# A minibinder against a Mesorhizobium GNAT family N-acetyltransferase

The target is a GNAT family N-acetyltransferase from an unclassified Mesorhizobium, possibly a single domain of it.

Target sequence: MMGLLGVEPLPAFPAGANSQLKLSHGAARAATYEDIVFLRRLYWSFRMDEMEPVPWPPELKWAFIDQQFDLQHRHYVARFSEADFLILLHGNEPIGRLYVDTAAEQWHVIDIGFLPQWRNLGKGQVMLKTIQRQARARSASVMLHVERRNVRAQALYRRLHFRETEAGDTHIQMQWTAS

Starting binder: MVSEEEIREVRRRVARGARRGLAALDPEDAQRFLRLLASLSPEERSEQLERLREAVGGNPRAGRFLVRLFAAAFYR

This is the structural model for those sequences.
């Protein structure tokens, strides 16, 4: 029997009970612990190009990015215990993640991202418009953060009428309110 | 609990590696620094990242890259 020494189990996703966001059948599902393998690969796709200038062997880049993922997961589930942690789907295939907290009057899109082959096809815009429509129906605002260097995402959010509300060194906070 | 001396030592090693170009950055030092940052409050973490940027000051492109790299897991 193989021991599990050296393997740190990740915390489970919160049991979402009171989500106000309703998505069409087949667009998303709740993440489970079984999805961690997919979510690691998705996170890799977010970070590997950034690691290109680092002249480490690939396995060491992999290990560092896995460490980032583990720490982010622990941070997200601890901080956003009432959020919906969703796997985005195309057909039955996982294509991305959407982490969103709708428990308060300000909804928080904690993270939204897709595998590379699913980016820039309008799926992010469709999802954000769906969130905005349902937030409007509940008189909620929507907040998110975006990296200063991510000009494409910032442009999308501005087209969807998000506005800057706070700026940090690496990220800006943006908010949308129904007018 | 992380001592001020320990995090300062690891930060200096990461900064020294980055000043010499990213090839000199030791993966184990980077992983250790990331773990130490995770044990800090958000305010302490921001302070340590600013000190890292200052320590790499002779190579500001590497400094900005490292701050983004280490902040990625914690900014939300």
């Amino acid at each position: 029997m193989m021991g599990l020494l050296g393997v740190e189990p990740l915390p489970a996703f919160p049991a979402g009970a009171n989500s106000q966001l309703k998505l069409s059948h087949g667009a998303a599902r709740a993440a489970t612990y079984e999805d961690i393998v997919f979510l690691r690969r998705l996170y890799w796709s977010f970070r590997m190009d950034e690691m290109e200038p680092v002249p480490w062997p690939p396995e060491l880049k992999w290990a560092f990015i896995d460490q980032q993922f583990d720490l982010q997961h622990r941070h997200y589930v601890a901080r956003f215990s009432e959020a919906d942690f969703l796997i985005l789907l195309h057909g039955n295939e996982p294509i991305g993640r959407l982490y969103v907290d709708t428990a308060a009057e300000q909804w928080h899109v904690i993270d939204i991202g897709f595998l590379p082959q699913w980016r820039n096809l309008g799926k992010g815009q469709v999802m954000l418009k769906t969130i905005q429509r349902q937030a409007r129906a509940r008189s909620a605002s929507v907040m998110l953060h975006v990296e200063r260097r991510n000009v494409r995402a910032q442009a999308l959010y501005r087209r969807l009428h998000f506005r800057e509300t706070e700026a940090g060194d690496t990220h800006i906070q943006m908010q949308w309110t129904a007018s | 609990m992380v001592s001020e001396e320990e995090i300062r030592e690891v930060r200096r090693r990461v900064a020294r590696g980055a000043r010499r170009g990213l090839a000199a950055l030791d993966p184990e030092d980077a992983q250790r620094f990331l773990r130490l940052l995770a044990s800090l409050s958000p305010e302490e973490r921001s302070e340590q990242l600013e000190r890292l940027r200052e320590a790499v000051g002779g190579n500001p492109r590497a400094g900005r890259f490292l701050v983004r790299l280490f902040a990625a897991a914690f900014y939300r």

All structures and binding effects described here are computed predictions, and none has been measured.

## The binder's tail and helix 2

Round 1 makes the swap A73P, and the predicted effect is positive. In the binder's C-terminal loop, Ala73 rests against the target's Gln68 and Gln72. Proline keeps both neighbors and also reaches the target's Leu71. Its ring adds a little nonpolar surface and restricts the backbone, which may hold the tail in a shape that suits the target. The Pro73 design becomes the parent, the running best against which the next swap is judged.

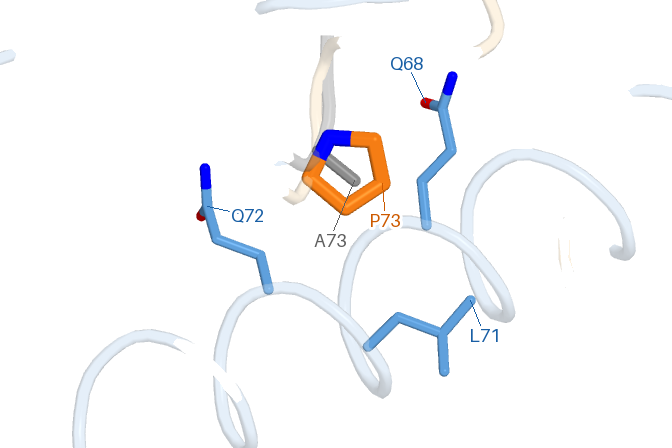
A73P beside the target's Gln68, Leu71 and Gln72, with the old side chain in gray, the new one in orange and target residues in blue. In every panel, a dashed line is a polar contact in that particular model; the description keeps to bonds found in a majority of the models.

Round 2 tries A30M in the binder's helix 2, with a positive predicted effect. Alanine and methionine both meet the target's Trp56 and Phe64, but the longer, flexible methionine probably fills the space beside these rings more fully. Elsewhere, the binder's Tyr75 gains contact with the target's Glu147, while its Leu25 stops packing against Trp56 and its Pro73 slips off Leu71. The binder's Arg76 also comes near the target's like-charged Arg97. Met30 joins Pro73 in the parent.

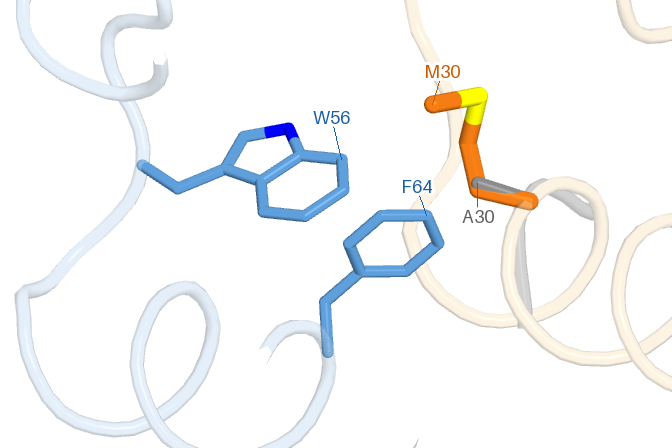
A30M next to the target's Trp56 and Phe64.

For R76V in round 3, the predicted effect is neutral. Arg76, the binder's last residue, forms a salt bridge with the target's Asp111 and hydrogen bonds with its His75, Tyr76, Arg79 and Ile110. Valine gives these up, but escapes Arg97, nestles against the target's Tyr76, Phe80 and His108, and makes a backbone hydrogen bond with His108. Nonpolar contact and relief from repulsion may offset the lost polar bonds. The parent keeps arginine.

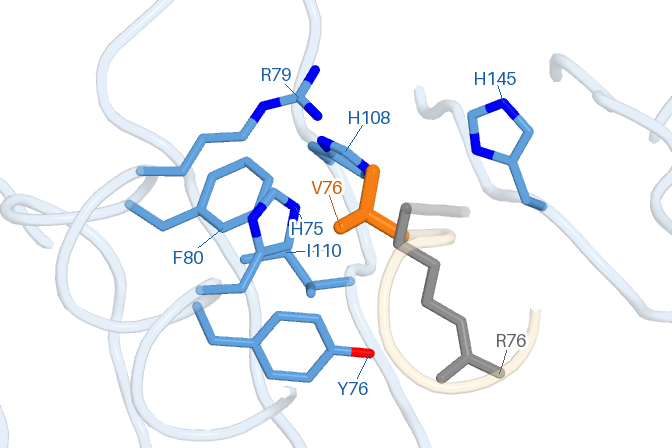
R76V among target residues including Tyr76, Phe80, His108 and Ile110.

Round 4 brings Q31F to helix 2, and the predicted effect is negligible. The binder's Gln31 lies against the target's Gln67 and shares a backbone hydrogen bond with it. Phenylalanine preserves both interactions and extends to the target's Trp56, Ala63 and Phe64. The contacts do not explain why this broader hydrophobic footprint earns nothing. Gln31 stays.

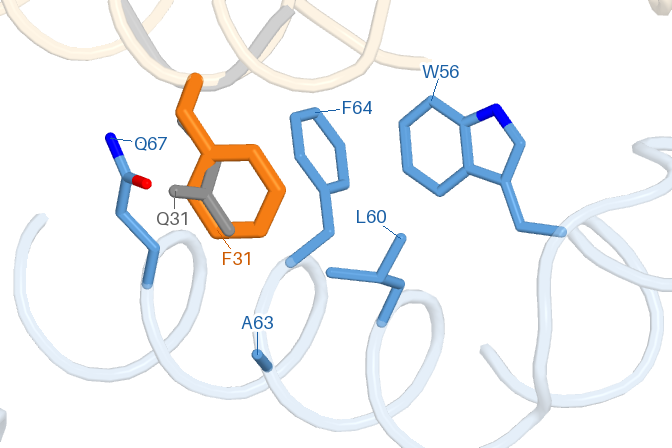
Q31F with the target's Trp56, Leu60, Ala63, Phe64 and Gln67.

The predicted effect of R76I, in round 5, is neutral. Like valine, isoleucine trades arginine's polar network for a place against the target's Tyr76, Phe80 and His108, here with backbone hydrogen bonds to His108 and His145. This partly aromatic site seems to accept a branched hydrophobic residue about as well as a charged one. The parent is unchanged.

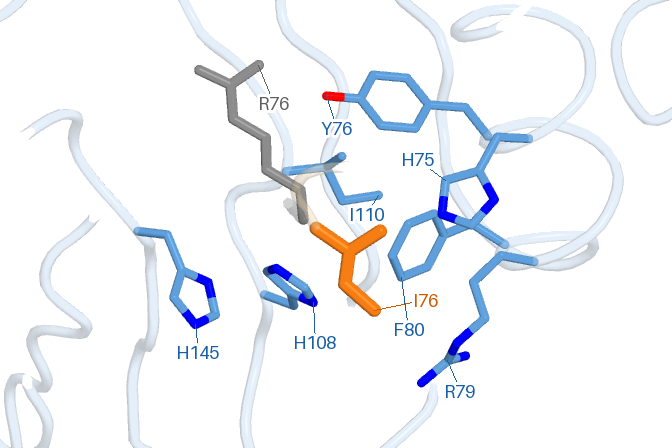
R76I near the target's Tyr76, Phe80, His108 and His145.

## Helix 4 and the loop after it

Round 6 tests R68Q and shows no appreciable predicted effect. Arg68, in the binder's helix 4, has mixed surroundings: it forms a salt bridge with the target's Glu50 but also lies against the positively charged Arg149. Glutamine removes the attraction and the repulsion together, hydrogen bonds to the target's Glu147, and touches Arg149 and Thr170. These changes plausibly cancel, and Arg68 is retained.

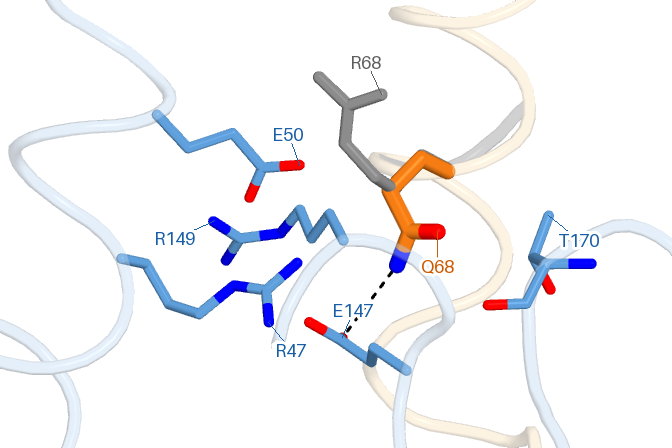
R68Q amid the target's Arg47, Glu50, Glu147, Arg149 and Thr170.

In round 7 the swap is F70W, and the predicted effect is strongly negative. Phe70, also in the binder's helix 4, sits against the target's Phe64, whereas tryptophan only grazes that ring. The binder's Tyr75 also loses its contact with the target's Glu147. A likely reading is that the larger indole cannot fit where the phenyl ring does, spoiling the aromatic contact and perhaps the binder's own packing. The parent keeps Phe70.

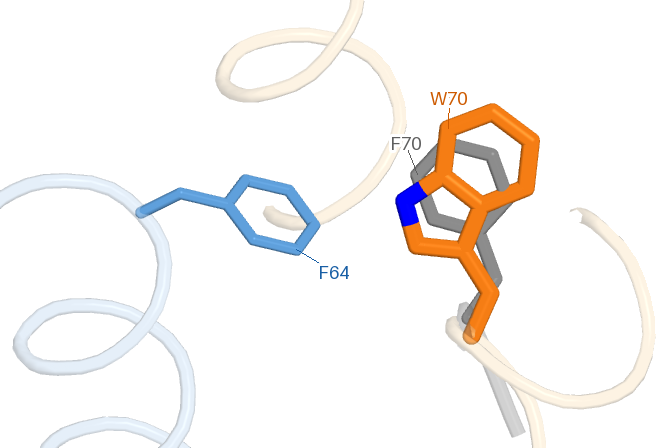
F70W beside the target's Phe64.

Round 8 introduces P73F, whose predicted effect is negative. Phenylalanine meets the same target residues as proline, Gln68 and Gln72, so its bulk finds no new partner. The tail's contacts shift: the binder's Arg76 leaves the target's Tyr76 and picks up His145, and the binder's Tyr75 loses Glu147. The binder's Glu50 also comes near the target's like-charged Asp169. Since proline outperforms both alanine and phenylalanine, its compact shape and backbone restraint probably matter more than hydrophobic area. Pro73 stays.

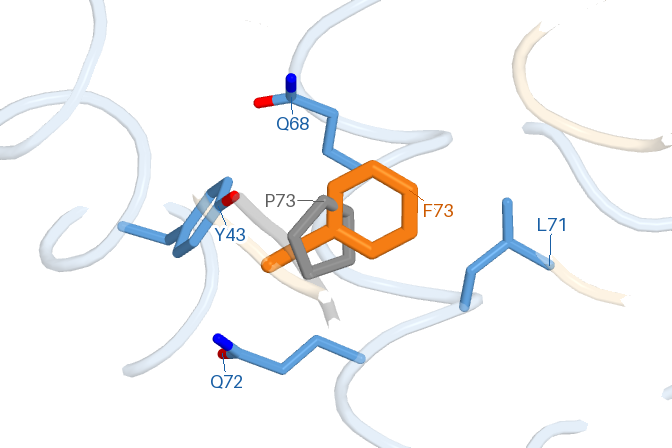
P73F with the target's Tyr43, Gln68, Leu71 and Gln72.

## Along helix 2

With P27E in round 9, the predicted effect is neutral. Pro27, early in the binder's helix 2, leans on the target's Trp56 and Leu60, and glutamate does the same. Presumably its methylene groups supply the contact while the charge stays exposed to water. The swap is not carried forward.

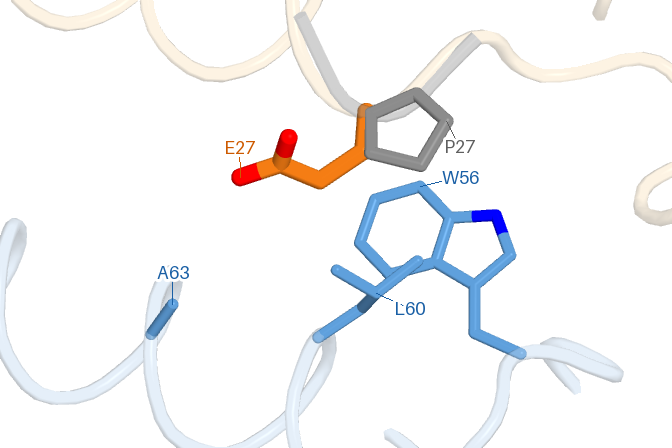
P27E near the target's Trp56, Leu60 and Ala63.

Round 10, R35T, likewise has little predicted effect. The binder's Arg35, further along helix 2, only brushes the target's Gln67 and Leu71. Threonine forms a hydrogen bond with Gln67, but such a bond at the edge of an interface competes with water and may be worth little. Arg35 remains.

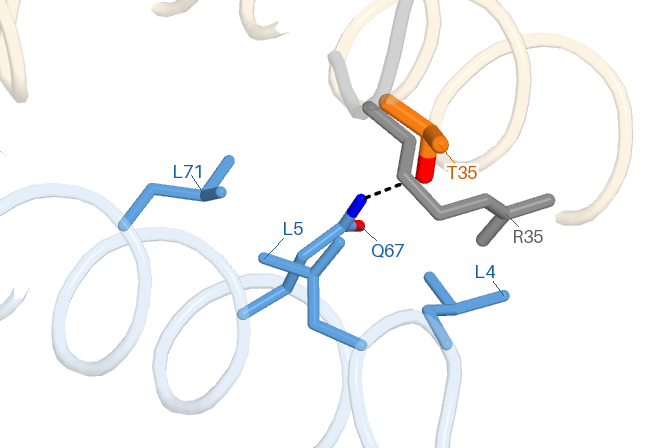
R35T with the target's Leu4, Leu5, Gln67 and Leu71.

Round 11 tries R35Q, and the predicted effect is again neutral. Glutamine skims the target's Gln67 and Leu71 as lightly as arginine does, while the binder's Pro73 regains contact with Leu71. With arginine, threonine and glutamine all about equal, position 35 appears to contribute little. The parent stands.

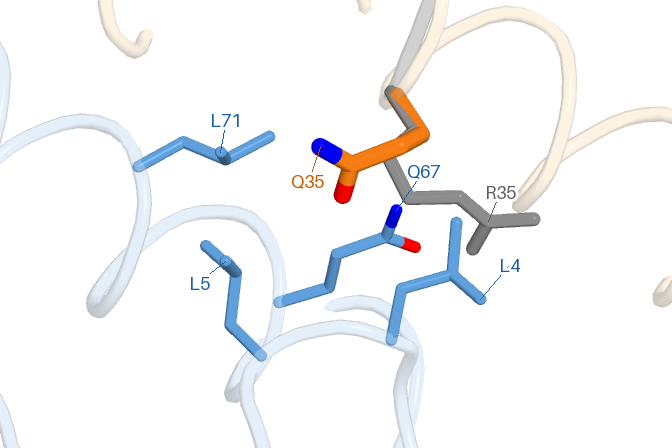
R35Q alongside the target's Leu4, Leu5, Gln67 and Leu71.

## The binder's C-terminus

R76Q, the swap in round 12, has a neutral predicted effect. Glutamine retains arginine's backbone-mediated hydrogen bonds with the target's His75, Arg79 and Ile110. It loses the Asp111 salt bridge, the hydrogen bond to the target's Tyr76 and the repulsion from Arg97, while adding hydrogen bonds to His108 and His145 and contact with Phe80. Together with valine and isoleucine, this suggests that the salt bridge is replaceable. The parent keeps Arg76.

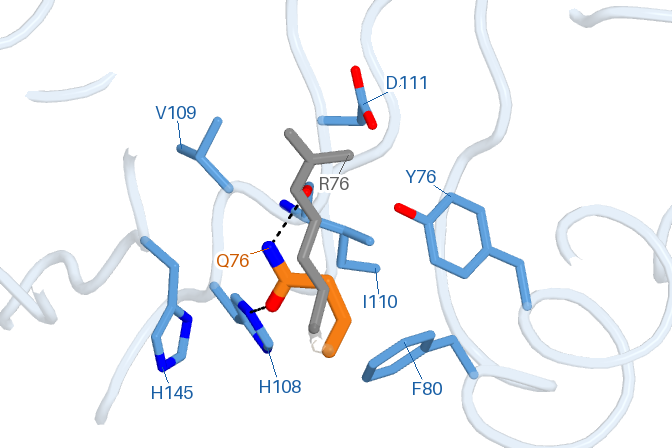
R76Q among target residues including Tyr76, Phe80, His108, Ile110, Asp111 and His145.

## Around the target's Trp56 and Gln67

Round 13 makes the swap Q31A, with no real predicted effect. Alanine loses glutamine's packing against the target's Gln67, but the backbone hydrogen bond survives, as it does with phenylalanine. Because neither enlarging nor trimming the side chain matters, any contribution from the binder's position 31 may come mostly from its main chain. Gln31 is kept.

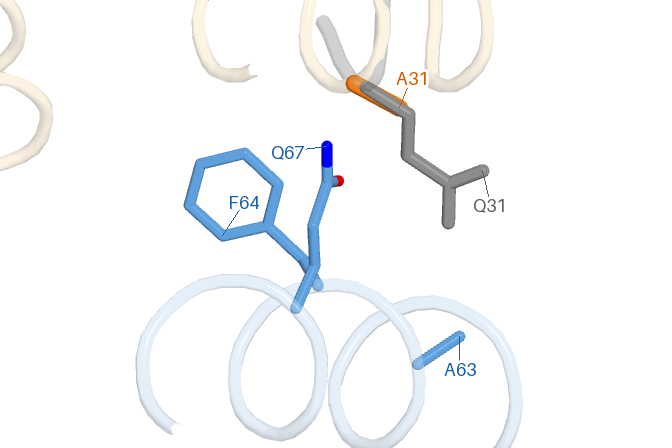
Q31A by the target's Ala63, Phe64 and Gln67.

For L22N in round 14, the predicted effect is negligible. Leu22, in the binder loop before helix 2, covers the target's Pro53 and Val54. Asparagine gives up that nonpolar contact and instead hydrogen bonds to the backbone of Pro53. The target loop offers both greasy side chains and polar backbone, so the exchange may be roughly even. Leu22 stays.

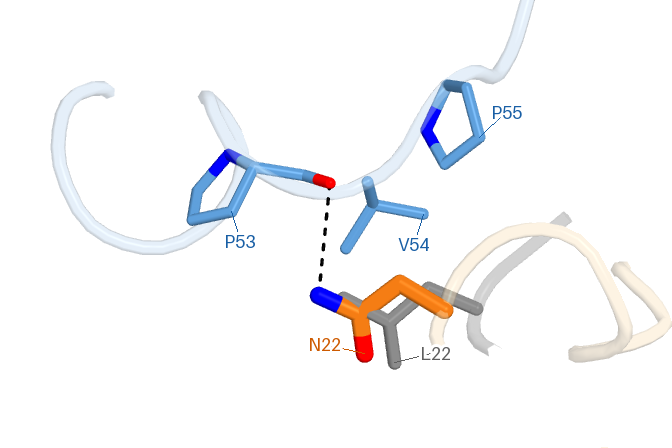
L22N against the target's Pro53, Val54 and Pro55.

Round 15 tests P27K, and the predicted effect is neutral. Lysine lies against the target's Trp56 and Leu60 just as proline and glutamate do. Equal results with opposite charges suggest that this binder position needs only some aliphatic surface facing the target. The parent retains Pro27.

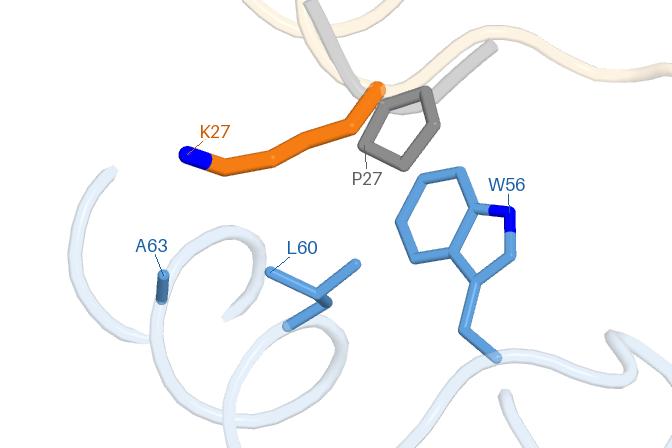
P27K next to the target's Trp56, Leu60 and Ala63.

## Between the target's Glu50 and Arg149

In round 16, R68M comes out with a neutral predicted effect. Methionine loses the salt bridge to the target's Glu50, sheds the repulsion from Arg149, and rests against Arg149 and Thr170. It matches glutamine without a hydrogen bond to Glu147, which supports the idea that the binder's Arg68 gains little net benefit from its charge. The swap is not adopted.

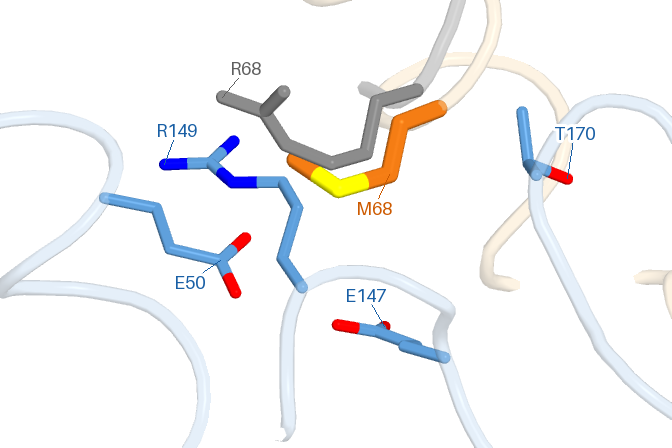
R68M with the target's Glu50, Glu147, Arg149 and Thr170.

## What this target wants from a binder

The best design overall is the parent from round 2, carrying A73P+A30M. It is predicted to bind better than the starting design, and its interface is modelled with confidence.

Final binder: MVSEEEIREVRRRVARGARRGLAALDPEDMQRFLRLLASLSPEERSEQLERLREAVGGNPRAGRFLVRLFAAPFYR

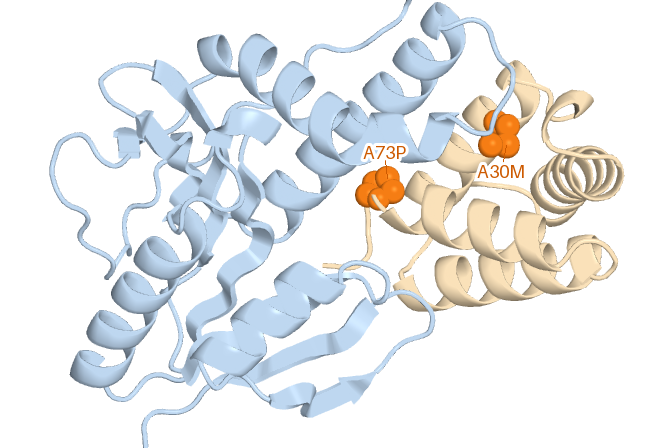
The whole final complex, with the target in pale blue, the binder in pale orange and the side chains changed by A73P+A30M as orange spheres.

The predictions favor well-fitted hydrophobic side chains around the target's Trp56 and Phe64. On the binder, that means methionine over alanine at position 30 and phenylalanine over tryptophan at 70. The binder's Leu34 and Leu69 also contact Phe64 in the model, though neither is varied here.

In the tail, the predictions favor a compact, rigid proline at 73, against the target's Gln68 and Gln72. The binder's untested Phe74 and Tyr75 extend the interface, the former to the target's Leu71 and His75, the latter to His145, Glu147 and His171. Position 76 makes extensive contacts, yet accepts arginine, glutamine, valine or isoleucine.

Binder positions 22, 27, 31, 35 and 68 also tolerate every swap tried. Added hydrogen bonds bring no predicted gain, and the salt bridges at 68 and 76, each beside a target arginine, can be traded away. What the predictions disfavor is bulky aromatic replacement at 70 and 73, above all tryptophan at 70.